The target was a DUF4265 domain-containing protein from Curtobacterium, with the sequence: MSEYRQHPSRTAEWAGSSLVPTQSASDADTEVWFALPSDSGDVFWEALNAKTIGPDLVQVRAVPAWVYGVNYDDTVATVRSAEGSLVATSVSEHGNQATFRLWLGEDPDLAAAWRSIAGRYAQRGCLVDVISENLIALSCPVENAPLIRDLLIHEEQATALMWEDGTPASSVR

The starting design was a 65-residue minibinder: SAEHYVKALRRFLKKHPNVKGREPIKSIIEKLEKAETGKEIYKYLKMIHFILKAQGINLFKIILR

The site on the target centred on strands carrying Trp103, Met162 and Trp163. Around this hydrophobic patch lay loops and the acidic residues Asp39, Glu106, Asp107, Asp109, Glu156 and Glu164. All structures and outcomes here were computed, and none was tested by experiment. Each trial mutated the best binder so far, called the reference, and was judged against it.

In trial 1, with His49Tyr and Leu64Phe, predicted binding improved greatly. Tyr49 kept the histidine's contacts with target Glu156 and Met162, and its longer side chain also hydrogen-bonded to the backbone of Trp163. Phe64, like the leucine, lay against target Trp103, while its backbone hydrogen bond moved from target Trp66 to Arg5. Larger aromatics may have filled the interface better, though neither mutation was tested alone. Both were carried forward.

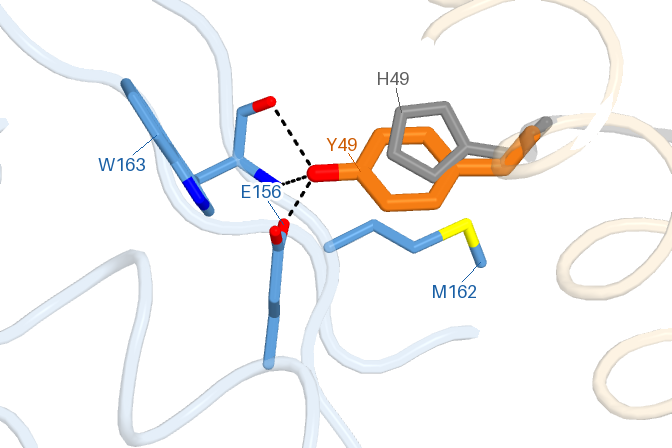
His49Tyr is shown with the old side chain gray, the new one orange, and target Glu156, Met162 and Trp163 blue. These views use one predicted model apiece and draw its polar contacts as dashes; some don't hold up in repeat predictions, and the text doesn't count them.

In trial 2, Phe60Leu in the binder's fourth helix strongly disfavored modelled binding. The phenyl ring had rested against target Arg101, Trp103, Met162, Trp163 and Glu164. Leucine reached all but Arg101, which suggested that the position needed the size or flat face of a ring as well as hydrophobicity.

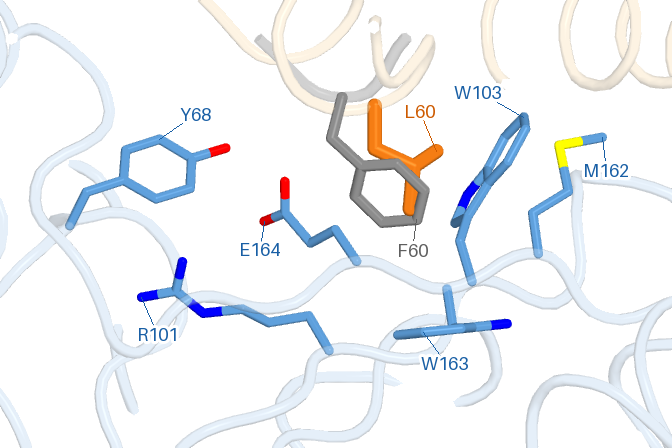
Phe60Leu is shown with target Arg101, Trp103, Met162 and Glu164.

Lys46Phe, in trial 3, sharply weakened predicted affinity. From the third helix, the lysine had donated hydrogen bonds to the target backbone at Glu156, Thr159 and Leu161. Phenylalanine touched target Ala160 and Met162 but had no side-chain donor, and probably left those carbonyls without a partner.

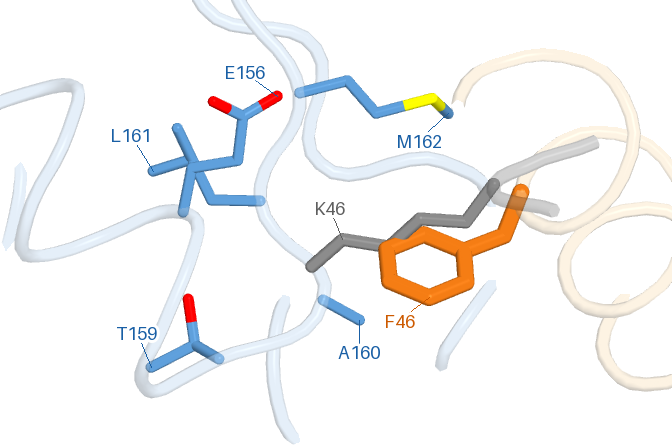
Lys46Phe is shown beside target Glu156 and Thr159 through Met162.

The Arg11Gln and Phe60Leu mutant of trial 4 was predicted to be strongly affinity-reducing. In the first helix, glutamine gave up the arginine's contacts with target Asp39 and Ser40, and Leu60 again fell short of target Arg101. Because Phe60Leu alone had been so costly, the effect of Arg11Gln could not be judged.

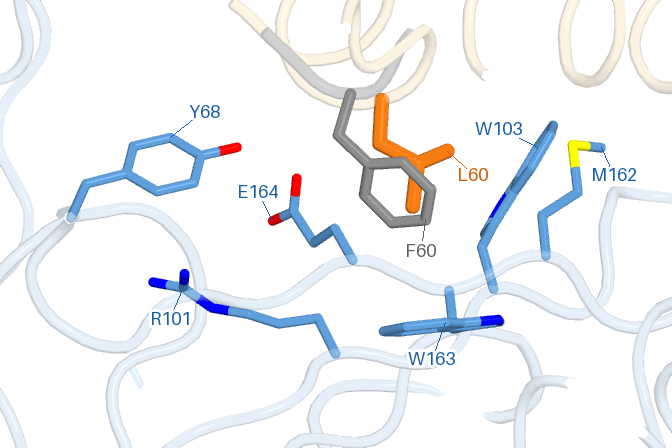
Phe60Leu is drawn among target Tyr68, Arg101, Trp103 and Trp163.

With Phe60Arg and Arg65Glu, in trial 5, computed binding weakened greatly. Arg60 formed a salt bridge with target Glu164 but brought its positive charge close to target Arg101. At the binder's C-terminus, Glu65 lost the salt bridge to target Asp39. Either change could have contributed.

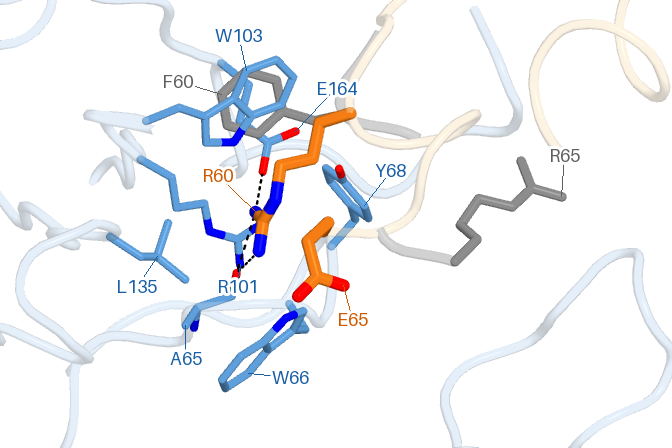
Phe60Arg and Arg65Glu are shown with target Trp66, Arg101, Trp103 and Glu164.

In trial 6, Phe50Asn in the third helix disfavored predicted binding. Phenylalanine had covered target Glu156 and Gln157, whereas the small, polar asparagine only grazed Glu156. Even polar side chains have methylene groups on which a ring can rest, and losing that packing was the likely cost.

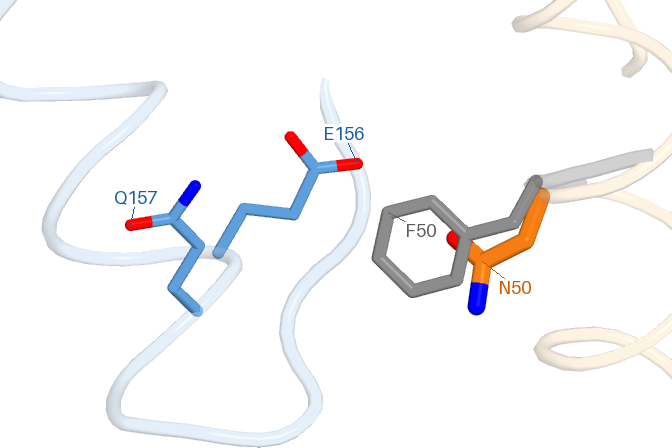
Phe50Asn is shown next to target Glu156 and Gln157.

Tyr5Trp and Phe60Glu, in trial 7, greatly weakened expected affinity. In the reference, binder Tyr5 had touched target Trp103 and hydrogen-bonded to Glu106. The mutant could not be placed reliably on the target, so its contacts were unknown. A carboxylate in the largely hydrophobic seat of Phe60, near target Glu164, was a plausible cause, though Trp5 may have contributed.

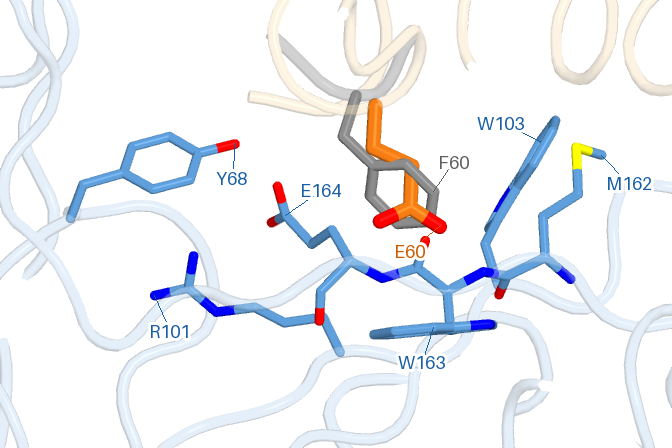
Phe60Glu is overlaid on the reference pose, with target Arg101, Trp103 and Glu164.

The Tyr42Lys mutant of trial 8 was computed to be affinity-reducing. This third-helix tyrosine had nestled among target Leu104, Gly105, Leu110, Ala160 and Met162 and hydrogen-bonded to the Leu161 backbone. Lysine gained a salt bridge to target Asp107, which apparently did not repay the loss of most of those contacts.

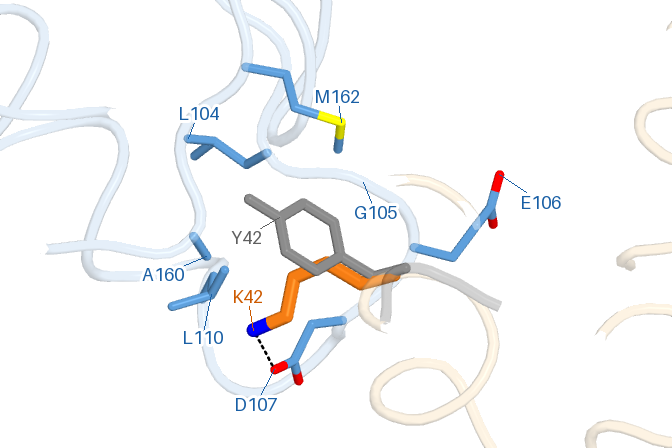
Tyr42Lys is shown among target Leu104, Asp107, Leu110 and Ala160.

With Lys15Asn and Phe60Glu, in trial 9, predicted binding fell steeply, and again no dependable arrangement of the complex emerged. Binder Lys15 had only brushed target Asp39, so suspicion fell on the glutamate, although the pairing did not isolate it.

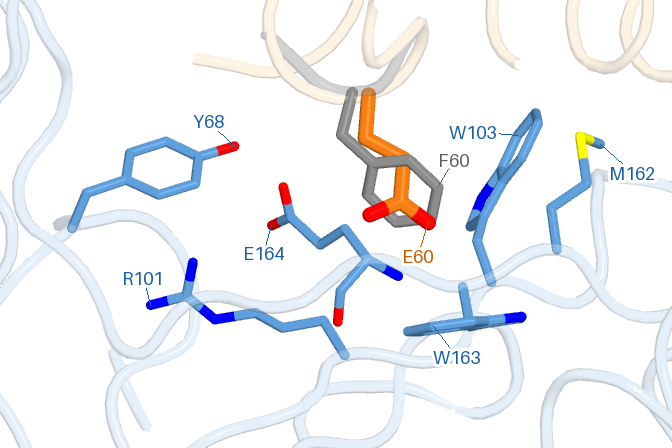
Phe60Glu is laid onto the reference pose beside target Trp103, Met162 and Glu164.

In trial 10, Lys46Leu and Phe64Tyr strongly disfavored modelled binding. Leu46 touched target Ala160 and Met162 but lost the lysine's hydrogen bonds to the backbone. Tyr64 lay against target Trp66 instead of Trp103 and lost the backbone bond to target Arg5, and the whole binder shifted. The result echoed Lys46Phe, but the two mutations' shares could not be separated.

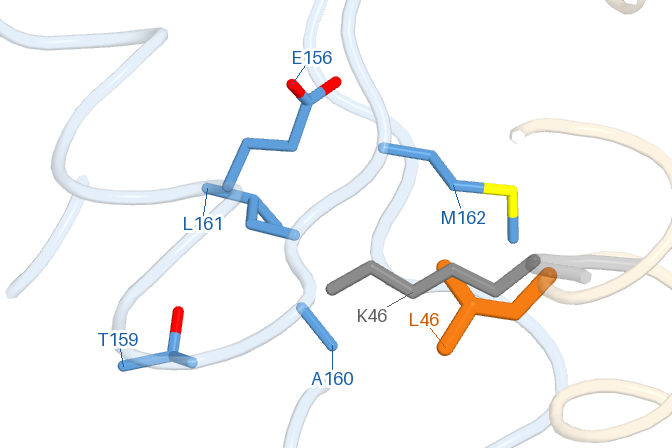
Lys46Leu is shown with target Glu156, Thr159, Leu161 and Met162.

Phe60Asn, in trial 11, severely weakened predicted affinity. The binder's position was too uncertain for new contacts to be read. Since asparagine is uncharged, removing the large hydrophobic ring from beside target Trp103 and Met162 seemed sufficient to upset the interface.

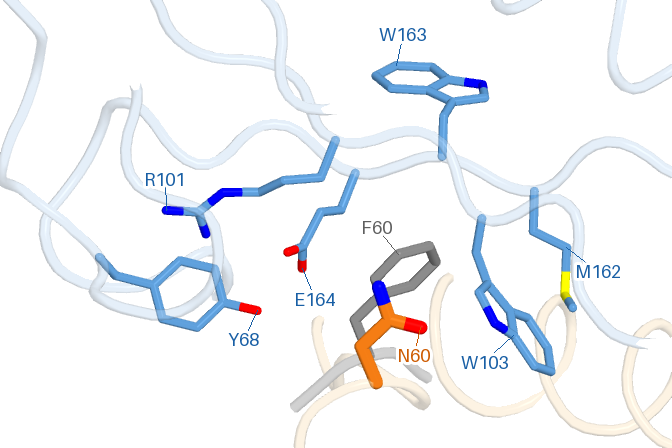
Phe60Asn is drawn with target Arg101, Trp103 and Met162.

The Leu45Arg mutant of trial 12 was predicted to be strongly affinity-reducing. Both side chains reached target Trp103 from the third helix, and neighbouring contacts showed a mix of gains and losses, so contacts alone did not explain the drop. Partly burying a charge where leucine had been may have been responsible.

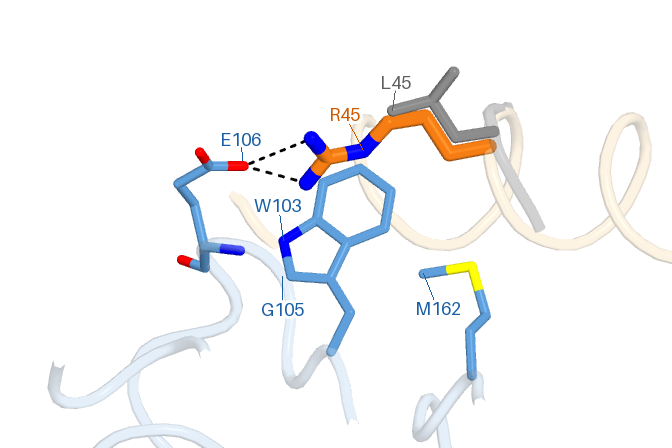
Leu45Arg is shown near target Trp103, Gly105, Glu106 and Met162.

With Asn58Arg, in trial 13, predicted binding improved. In the loop before the binder's fourth helix, asparagine had hydrogen-bonded to target Glu164. Arginine instead lay against target Tyr68 and Ser171 and bonded to the backbone of Asp165, Pro168 and Ala169. Its long reach and donor-rich guanidinium group appeared to suit the carbonyls of this target loop. The mutant became the reference.

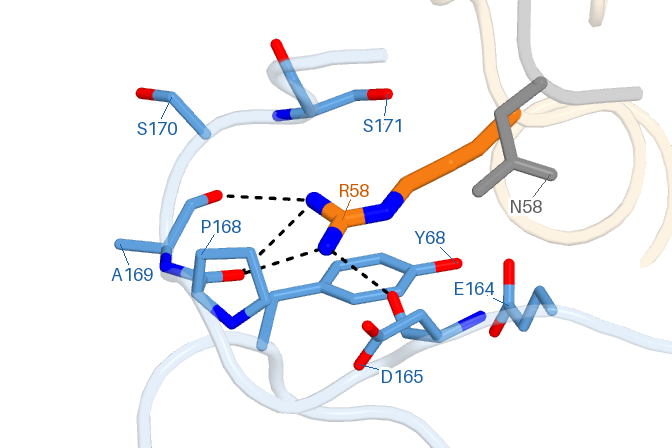
Asn58Arg is shown with target Tyr68, Glu164, Asp165, Pro168 and Ala169.

In trial 14, Tyr42His favored modelled binding. In the reference, the tyrosine had hydrogen-bonded to the backbone of target Trp103. Histidine bonded instead to the backbone of Glu106, Asp107 and Ala160, while staying against Gly105 and Met162. Unlike the earlier lysine, it offered a compact ring able both to donate and to accept hydrogen bonds, which probably fitted between these target loops. It was carried forward.

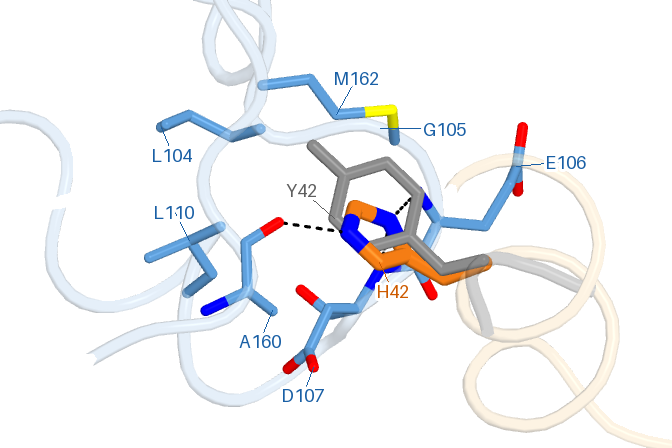
Tyr42His is shown among target Gly105, Glu106, Asp107, Ala160 and Met162.

His16Asn and Ile41His, in trial 15, left predicted affinity about as it was. Asn16, in a binder loop, lost the hydrogen bond to target Asp39, while His41 touched target Glu106 as isoleucine had. Both positions seemed tolerant, unless opposing effects had cancelled, and the reference was retained.

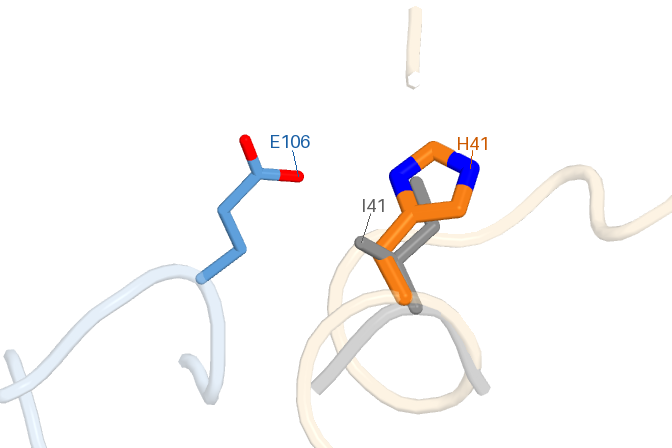
Ile41His is shown beside target Glu106.

The Phe12Ala mutant of trial 16 was computed to be roughly affinity-neutral and was not kept. Either side chain at this first-helix position only skimmed target Asp39, so the ring presumably had little part in the interface.

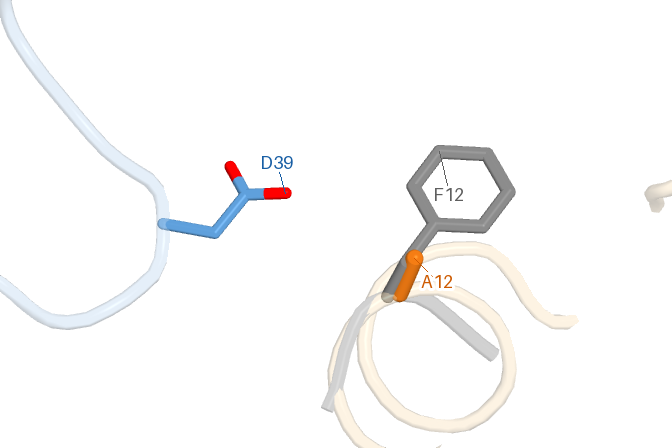
Phe12Ala is drawn with target Asp39.

With His16Phe, in trial 17, predicted binding held about steady, and the reference stood. The hydrogen bond to target Asp39 was lost again, this time through a single mutation, strengthening the inference that it was dispensable.

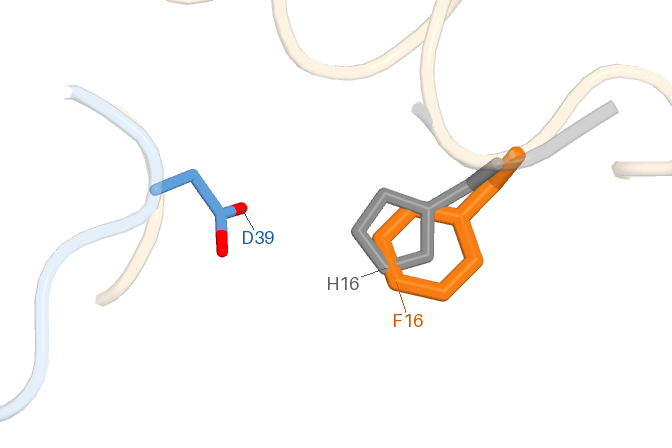
His16Phe is shown near target Asp39.

In trial 18, Lys39Met in the third helix had little influence on modelled binding and was not adopted. Salt bridges to target Asp107 and Asp109 gave way to packing against Pro108. The charge pairs may have been worth little in competition with water, or the new packing may have compensated.

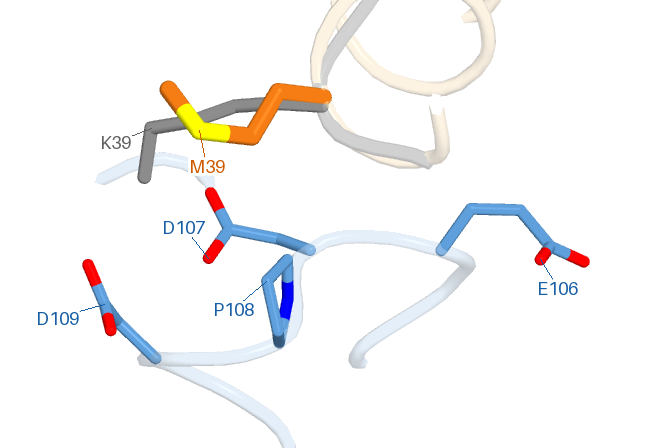
Lys39Met is shown beside target Glu106, Asp107, Pro108 and Asp109.

The best design overall carried Tyr42His, His49Tyr, Asn58Arg and Leu64Phe, and was predicted to bind far better than the start, with a confidently modelled interface. Its sequence was: SAEHYVKALRRFLKKHPNVKGREPIKSIIEKLEKAETGKEIHKYLKMIYFILKAQGIRLFKIIFR

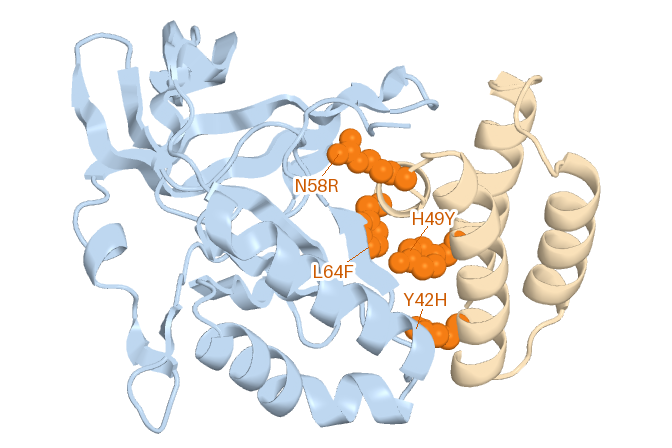
The final complex is shown with the target pale blue, the binder pale orange, and side chains that differ from the start as orange spheres.

The predictions favored a binder that covered target Trp103 and Met162 with hydrophobic side chains. Binder position 60 preferred phenylalanine to every replacement tried, position 45 preferred leucine to arginine, and Tyr49 and Phe64 were favored as a pair. Over target Glu156, position 50 did better with phenylalanine than with a small polar residue.

Around this core, the predictions favored side chains that hydrogen-bonded to the target's backbone: lysine at 46, histidine at 42 and arginine at 58. Binder positions 12, 16 and 39, and probably 41, tolerated the changes tried. The changes to avoid were a charge at 45 or 60, a smaller side chain at 60, and a hydrophobic replacement for Lys46. Although the site was acidic, a new salt bridge did not rescue predicted binding when it came at the expense of a well-packed ring.